# Mutating a nanobody against a poplar Bet v I family protein

How can a nanobody cover a patch of greasy side chains while accommodating the polar groups scattered through it? That is the problem posed by this site on a Bet v I/Major latex protein domain-containing protein from Populus, where strands and helices offer aliphatic and aromatic residues and the loops add many charges. All structures and binding effects here are computed predictions, with no experimental measurement behind them.

Target sequence: MGVITLENEFAVAVAPAKLFKAYCLEIDTLLPKILPEHIKSSEIIEGNGGPGTIRKITFAEGKELSYAKQKIEAIDEENLTYSFSLIEANVWKDAVEKVTYEHKFVPTPEGGSICKRTSTYYIKGDA

Starting nanobody, the first lead: QVQLQESGGGLVQAGGSLRLSCAASGNIYNFLLDGWYRQAPGKEREFVAAITNRGTTVYADSVKGRFTISRDNAKNTVYLQMNSLKPEDTAVYYCASNSFSYWGQGTQVTVSS

Computed backbone of the complex, before any changes:
């Protein structure tokens, strides 16, 4: 099992609390409506929306990634941090055990957000 | 769409060397992590090596010290230099890009004893 950690960030012209609410708390209802060209559906298959919840995300037709399963690891609304794992994805072809994403949403002077993401890849095999 | 094309495979005697290339083309997004996997007949696909966009490398124990992964960002190409090849390195080698979202069709490496 190999472990690889990456860091990146992206900017969004939406205030941190609003971005957190849409991205982390209302993903099942908002994400397919906002991004219909990318997300076909999102549904809870285990749990109640908190940590430990497993969702199946089905992507729009014509995408290489047709589905992924997400497990929520932690939600901290007070500090605007959110982590989840993708524990299954069709494109991995059995090469990856899971990928854990940790997010922090930080305000910009312009009124938007920077989402800071740490990604940890758990690679199957002898690494 | 991103297309990956492997090249550089072939037949080589044990102890020899090969250099594999993986050229990416198309709309190249978010290439934070690229890598090589291999699959021998009758076995599961196994990890060989990976490289991040910042140059950090990870290797499977079975290839450490013999294989070197590198990346030429200007050419969008990932390389695998394979030295001191052994018969057990015989496999189809696949490159994967964009955090394992894109895969090439594979290139055969055969190492004769």
């Amino acid at each position: 099992m190999g472990v690889i950690t990456l860091e990146n960030e992206f900017a969004v012209a939406v205030a941190p609390a609003k971005l957190f609410k849409a991205y982390c708390l209302e993903i099942d209802t908002l994400l397919p409506k906002i991004l219909p060209e990318h997300i076909k559906s999102s549904e809870i298959i285990e749990g109640n929306g908190g940590p430990g919840t497993i969702r199946k995300i089905t992507f729009a037709e014509g995408k290489e990634l047709s589905y992924a399963k997400q497990k929520i690891e932690a939600i901290d609304e007070e500090n605007l941090t959110y982590s989840f794992s993708l524990i299954e994805a069709n494109v991995w072809k059995d090469a990856v055990e899971k990928v854990t994403y940790e997010h922090k949403f930080v305000p910009t002077p312009e009124g938007g957000s920077i989402c800071k993401r740490t990604s940890t890849y758990y690679i199957k095999g002898d690494a | 769409q991103v297309q990956l094309q492997e090249s550089g495979g072939g037949l080589v005697q044990a102890g020899g060397s090969l250099r594999l290339s993986c050229a990416a083309s198309g709309n190249i997004y978010n290439f934070l992590l690229d890598g090589w996997y291999r699959q021998a007949p009758g076995k599961e696909r196994e990890f060989v090596a990976a490289i991040t966009n910042r140059g950090t490398t990870v290797y499977a124990d079975s290839v450490k010290g013999r294989f070197t992964i590198s990346r030429d960002n200007a050419k969008n190409t990932v390389y695998l230099q394979m030295n001191s090849l052994k018969p057990e390195d015989t496999a189809v080698y696949y490159c994967a890009s964009n955090s394992f979202s894109y895969w090439g069709q594979g290139t055969q490496v055969t190492v004769s004893s």

Residues are numbered sequentially along each chain, without an antibody numbering scheme. Target residues are labelled as such; all others belong to the nanobody.

Variant 1. L32G and L33F alter CDR1, and S101I alters CDR3. L32 rests on target L6 and N8, L33 on target I4 and Y121, and S101 grazes target V91. Against the current lead, these mutations are predicted to leave binding about unchanged, so they are dropped. F33 adds target L6 and I101 packs against target E64 and V91, but G32 gives up most of its contact and framework Y37 loses a hydrogen bond. Gains and losses may cancel.

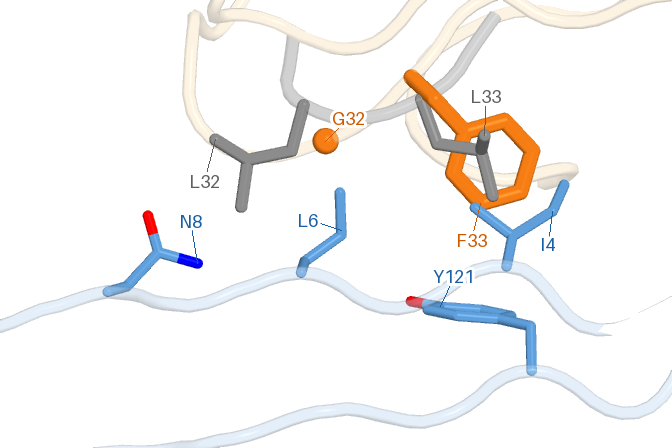
L33F and L32G beside target I4, L6, N8 and Y121, with old side chains gray, new ones orange and target residues blue. Here and below, any dashes link polar atoms that lie close in one sampled model; the discussion ignores those that don't recur across predictions.

Variant 2. N30V changes a CDR1 residue with no lasting target contact, and Y59P a CDR2 residue that only brushes target A127. Predicted affinity turns out about the same, and the lead stays. Neither replacement engages the target, suggesting that these positions are peripheral.

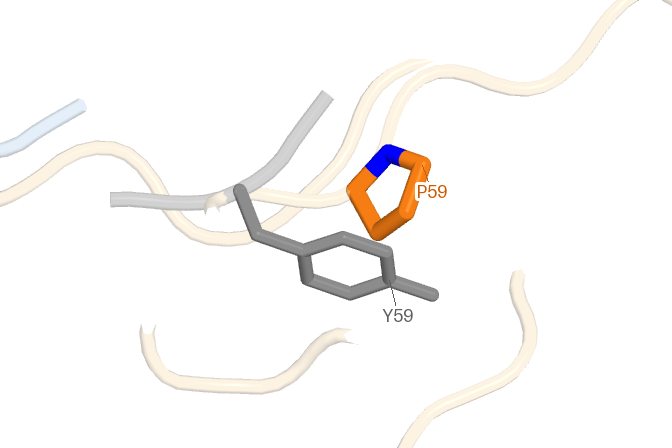
Y59P, with no target residue near enough to draw.

Variant 3. L32Y and L33Y put tyrosines in place of the leucines covering target I4, L6, N8 and Y121. According to the prediction, this variant binds far worse than the current lead. It has no reliable pose. Since phenylalanine was tolerated at 33, the trouble may be the added hydroxyl or two adjacent bulky rings.

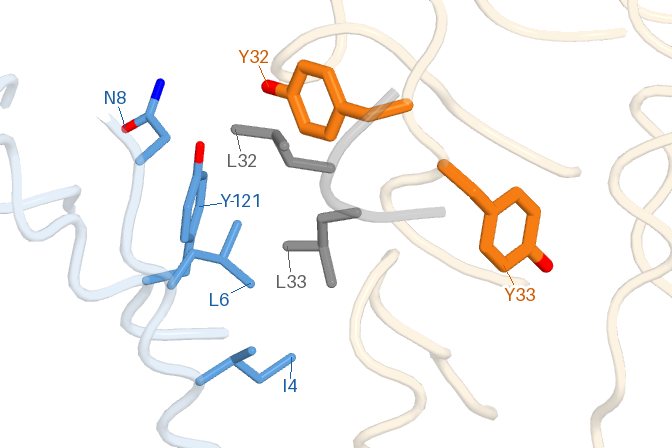
L32Y and L33Y laid onto the earlier pose, near target I4, L6, N8 and Y121.

Variant 4. L33I reshapes the side chain against target I4 and Y121, Y59N changes the slight contact with target A127, and Y102M replaces a CDR3 residue with no steady partner. The predicted outcome for target engagement is a loss. The model cannot place this variant confidently. Isoleucine branches nearer the backbone and may fit less well, but the other mutations could also be responsible.

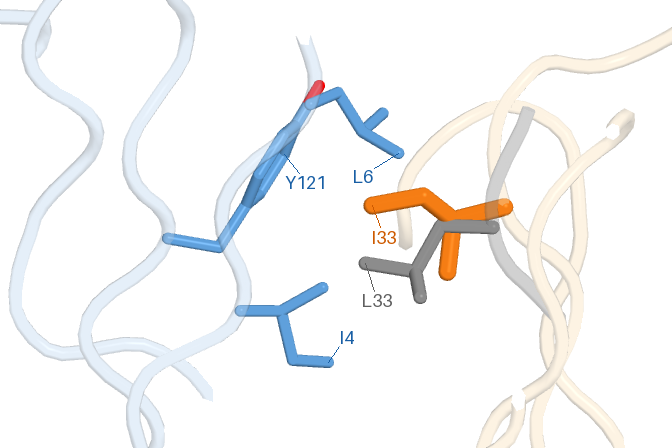
L33I near target I4, L6 and Y121.

Variant 5. L32S and L33R replace both CDR1 leucines, while S99D replaces the CDR3 serine that hydrogen-bonds to target Y121. Against the current lead, they are predicted to make a far poorer binder. No dependable pose emerges. Removing nonpolar cover and bringing charges near target I4 and Y121 probably costs more in lost hydration than it returns.

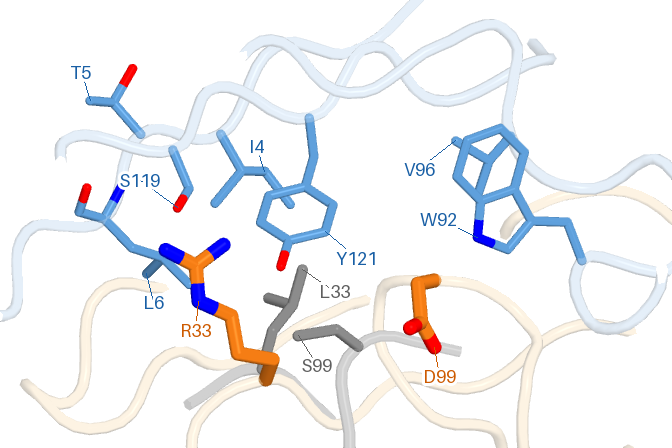
L33R and S99D laid onto the earlier pose, near target I4, L6, W92 and Y121.

Variant 6. L32N and T52M (CDR2) change residues lying on target L6, and F100I removes the CDR3 ring that meets target V96, Y121 and I123. Computed affinity turns out much lower. The binding mode is uncertain. Isoleucine may fail to fill the ring's hydrophobic space, although its effect is not isolated.

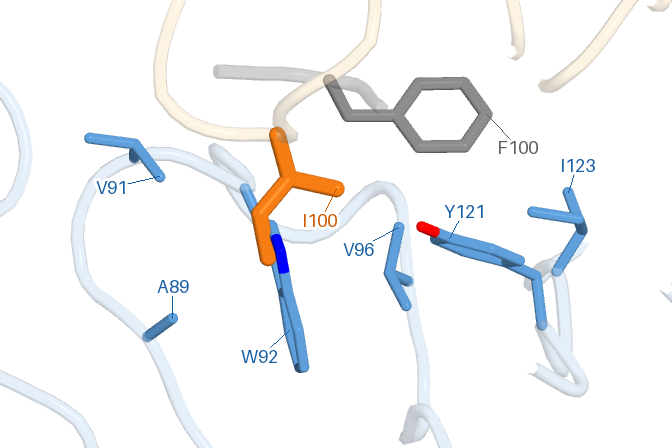
F100I laid onto the earlier pose, near target W92, V96, Y121 and I123.

Variant 7. L32E puts an acid where leucine meets target L6 and N8, T57Y enlarges a CDR2 residue without a stable contact, and S99V removes the hydroxyl bonded to target Y121. This variant is predicted to bind better and becomes the current lead. The pose shifts: E32 still packs on target L6 and now hydrogen-bonds to target Y121. V99 lies against target W92 and Y121, its backbone bonding to W92, while Y57 only skims target I4. Glutamate plausibly suits this mixed surface by combining a nonpolar stem with a polar tip, though the credit is shared.

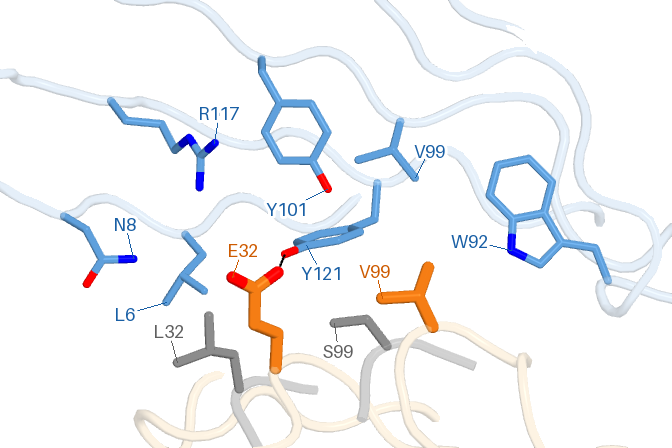
L32E and S99V near target L6, W92, R117 and Y121.

Variant 8. V99S restores serine where valine packs against target W92 and Y121, and S101L enlarges a residue that scarcely reaches target E64 and V91. The computed outcome is an improvement, and both mutations join the lead. In another shifted pose, L101 packs against target L65 and W92. S99 keeps the backbone bond and gains a hydrogen bond to target Y101. E32 also bonds to target S119, and L33 settles on target I4 and L6. Better nonpolar burial and polar pairing probably outweigh the framework hydrogen bonds lost at Y37 and R45.

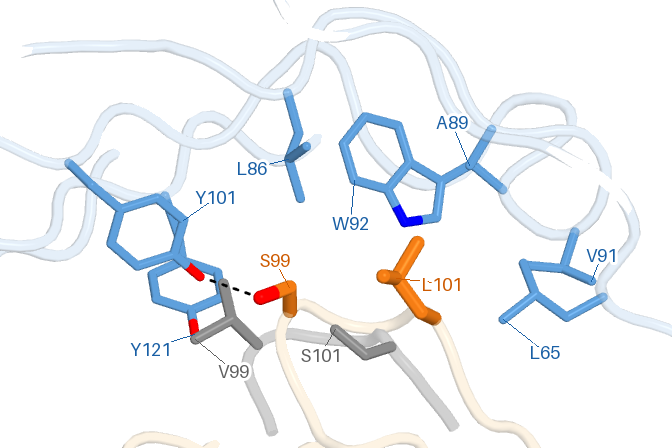
V99S and S101L near target L65, W92 and Y101, with the old binder laid onto the new pose.

Variant 9. N53Y replaces the CDR2 amide bonded to target N8. Y102W replaces a tyrosine that now touches target L65 and hydrogen-bonds to target H38. The pair is predicted to leave a much poorer binder than the current lead. Y53 finds no steady partner, and W102 keeps only target L65. The lost hydrogen bonds are a likely cause.

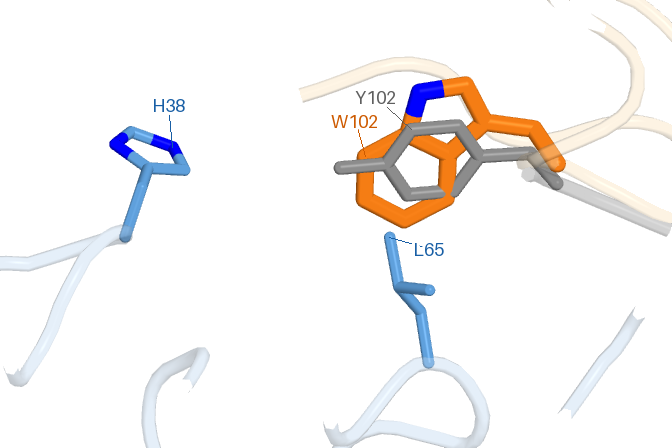
Y102W near target H38 and L65.

Variant 10. N53L removes the amide facing target N8, T56N changes a CDR2 residue with no regular contact, and L101I reshapes the leucine on target L65 and W92. Predicted affinity turns out far lower. Without a trustworthy pose, a missing hydrogen bond and altered packing are only candidate explanations.

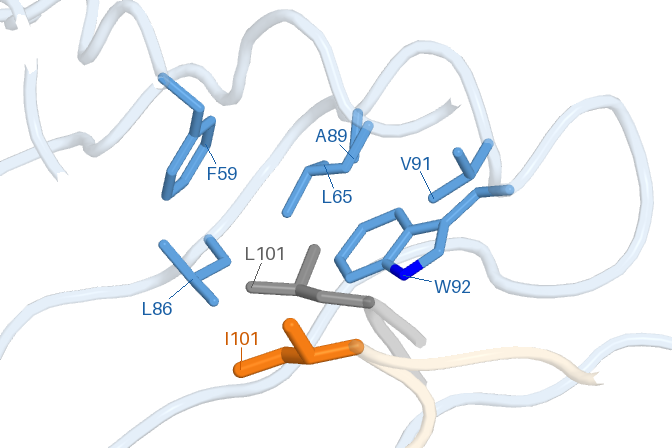
L101I laid onto the earlier pose, near target L65, V91 and W92.

Variant 11. V58D charges a CDR2 position lying on target I4 and A127, and L101R charges the one on target L65 and W92. According to the prediction, this variant binds much worse than the current lead. Its placement is unresolved. Both charges would face nonpolar surfaces that offer little to replace water.

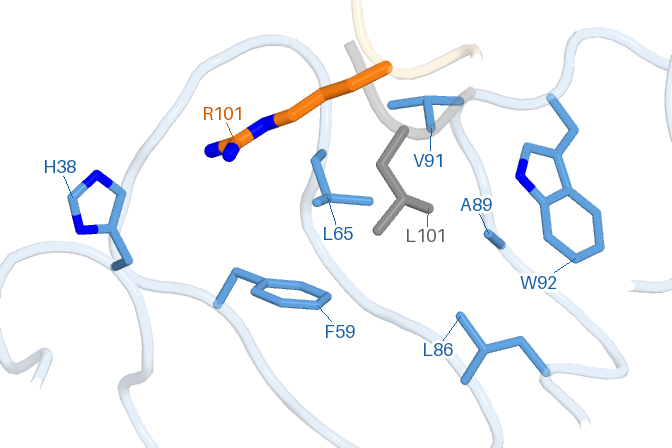
L101R near target H38, L65, V91 and W92.

Variant 12. T52S trims a residue on target L6, R54D replaces a CDR2 arginine bonded to the backbone of target E7, and T56N changes a residue without a steady contact. The predicted outcome is improved engagement, so all three enter the lead. S52 still meets target L6, while D54 and N56 have no lasting partners. The contacts do not explain this gain.

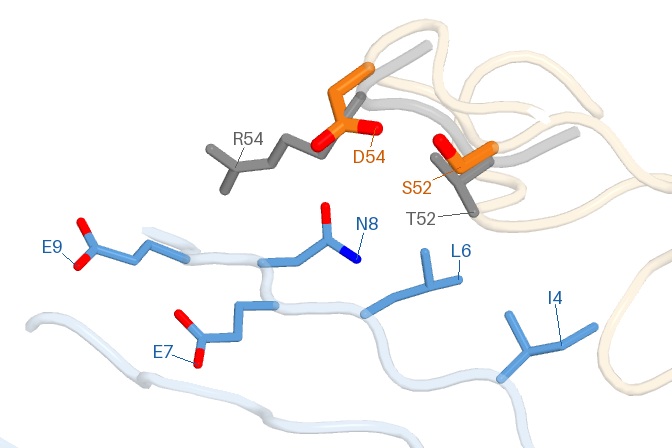
T52S and R54D near target L6, E7, N8 and E9.

Variant 13. E32V removes a glutamate that, in this lead, forms a salt bridge with target R117, hydrogen-bonds to target S119 and Y121, and packs on target L6. V58D replaces the valine on target I4 and A127. Together they are predicted to make a far poorer binder. No credible pose results. Valine cannot sustain that polar network, but V58D was also part of an earlier loss, so the blame cannot be divided.

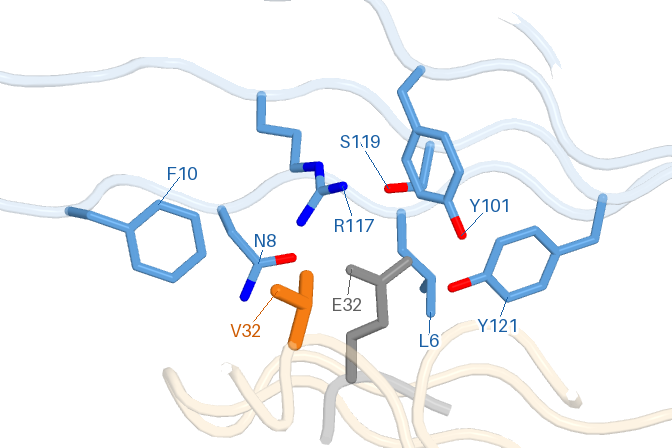
E32V near target L6, R117, S119 and Y121.

Variant 14. S52T restores threonine against target L6, N53L removes the amide bonded to target N8, and V58D changes the contact with target I4 and A127. Modelled affinity turns out much lower. T52 keeps its contact, L53 has none that lasts, and D58 retains only target I4. Some packing by Q1, E32 and L33 also disappears. The lost bond and an acid against isoleucine are plausible causes.

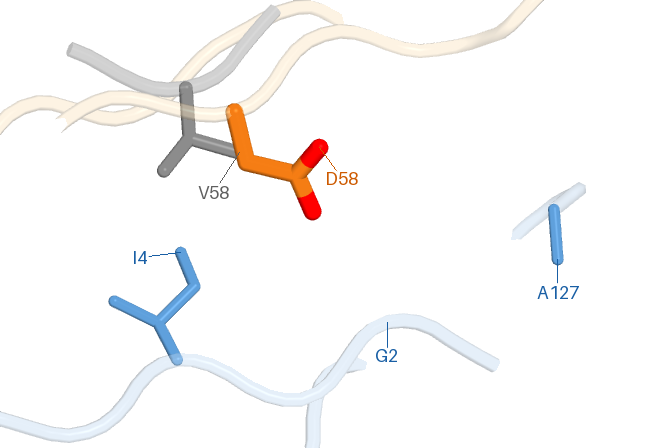
V58D near target G2, I4 and A127.

Variant 15. I28T changes a CDR1 residue with no stable contact, and S99V removes the hydroxyl bonded to target Y101. This variant is predicted to bind far worse than the current lead. It cannot be positioned with confidence. Valine accompanied a gain in variant 7, so any preference for serine probably depends on the pose adopted with L101, and I28T may contribute.

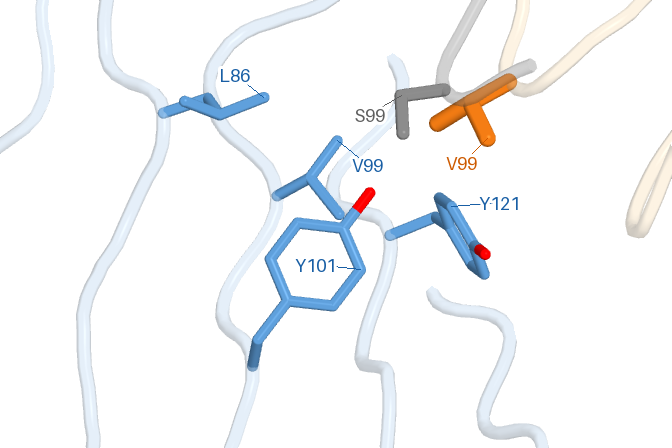
S99V near target L86, V99, Y101 and Y121.

Variant 16. N53L and S99V remove the side chains bonded to target N8 and Y101 respectively, while L101I alters the packing on target L65 and W92. The computed outcome is a large loss. The pose moves, with L53 on target L6, V99 on target W92 and Y121, and I101 on target L65 and V91. E32 loses its bond to target S119. New packing and backbone bonds apparently fail to compensate for the lost side-chain hydrogen bonds.

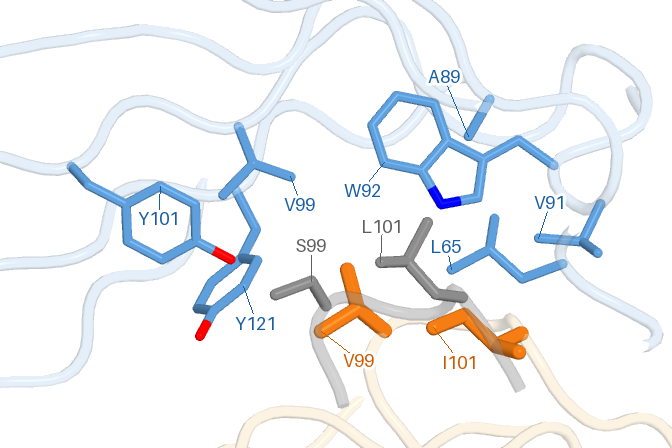
S99V and L101I near target L65, V91, W92 and Y101.

The best design overall is variant 12, which differs from the start by L32E, T52S, R54D, T56N, T57Y and S101L. It is predicted to bind far better than the starting nanobody, with moderate confidence in the modelled interface.

Final sequence: QVQLQESGGGLVQAGGSLRLSCAASGNIYNFELDGWYRQAPGKEREFVAAISNDGNYVYADSVKGRFTISRDNAKNTVYLQMNSLKPEDTAVYYCASNSFLYWGQGTQVTVSS

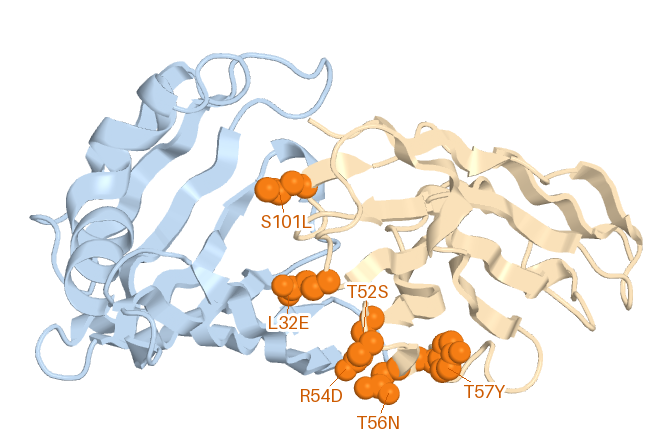
The final complex, with the target pale blue, the nanobody pale orange and side chains that differ from the start as orange spheres.

What does this target want? Because mutations always came in groups, preferences at single positions are inferences. The predictions favor nonpolar side chains on its hydrophobic patches: L33 over target I4, L6 and Y121, V58 against target I4 and A127, F100 against target V96, Y121 and I123, and L101 on target L65 and W92. Framework Y37, F47 and W103 extend this cover.

They also favor specific polar partners: E32 for target R117, S119 and Y121, N53 for target N8, and, in the final pose, S99 for target Y101. The backbone at 99 and 100 bonds to target W92. The predictions argue against charges at 33, 58 or 101, against replacing N53, and against trading these hydrogen bonds for extra hydrophobic contact.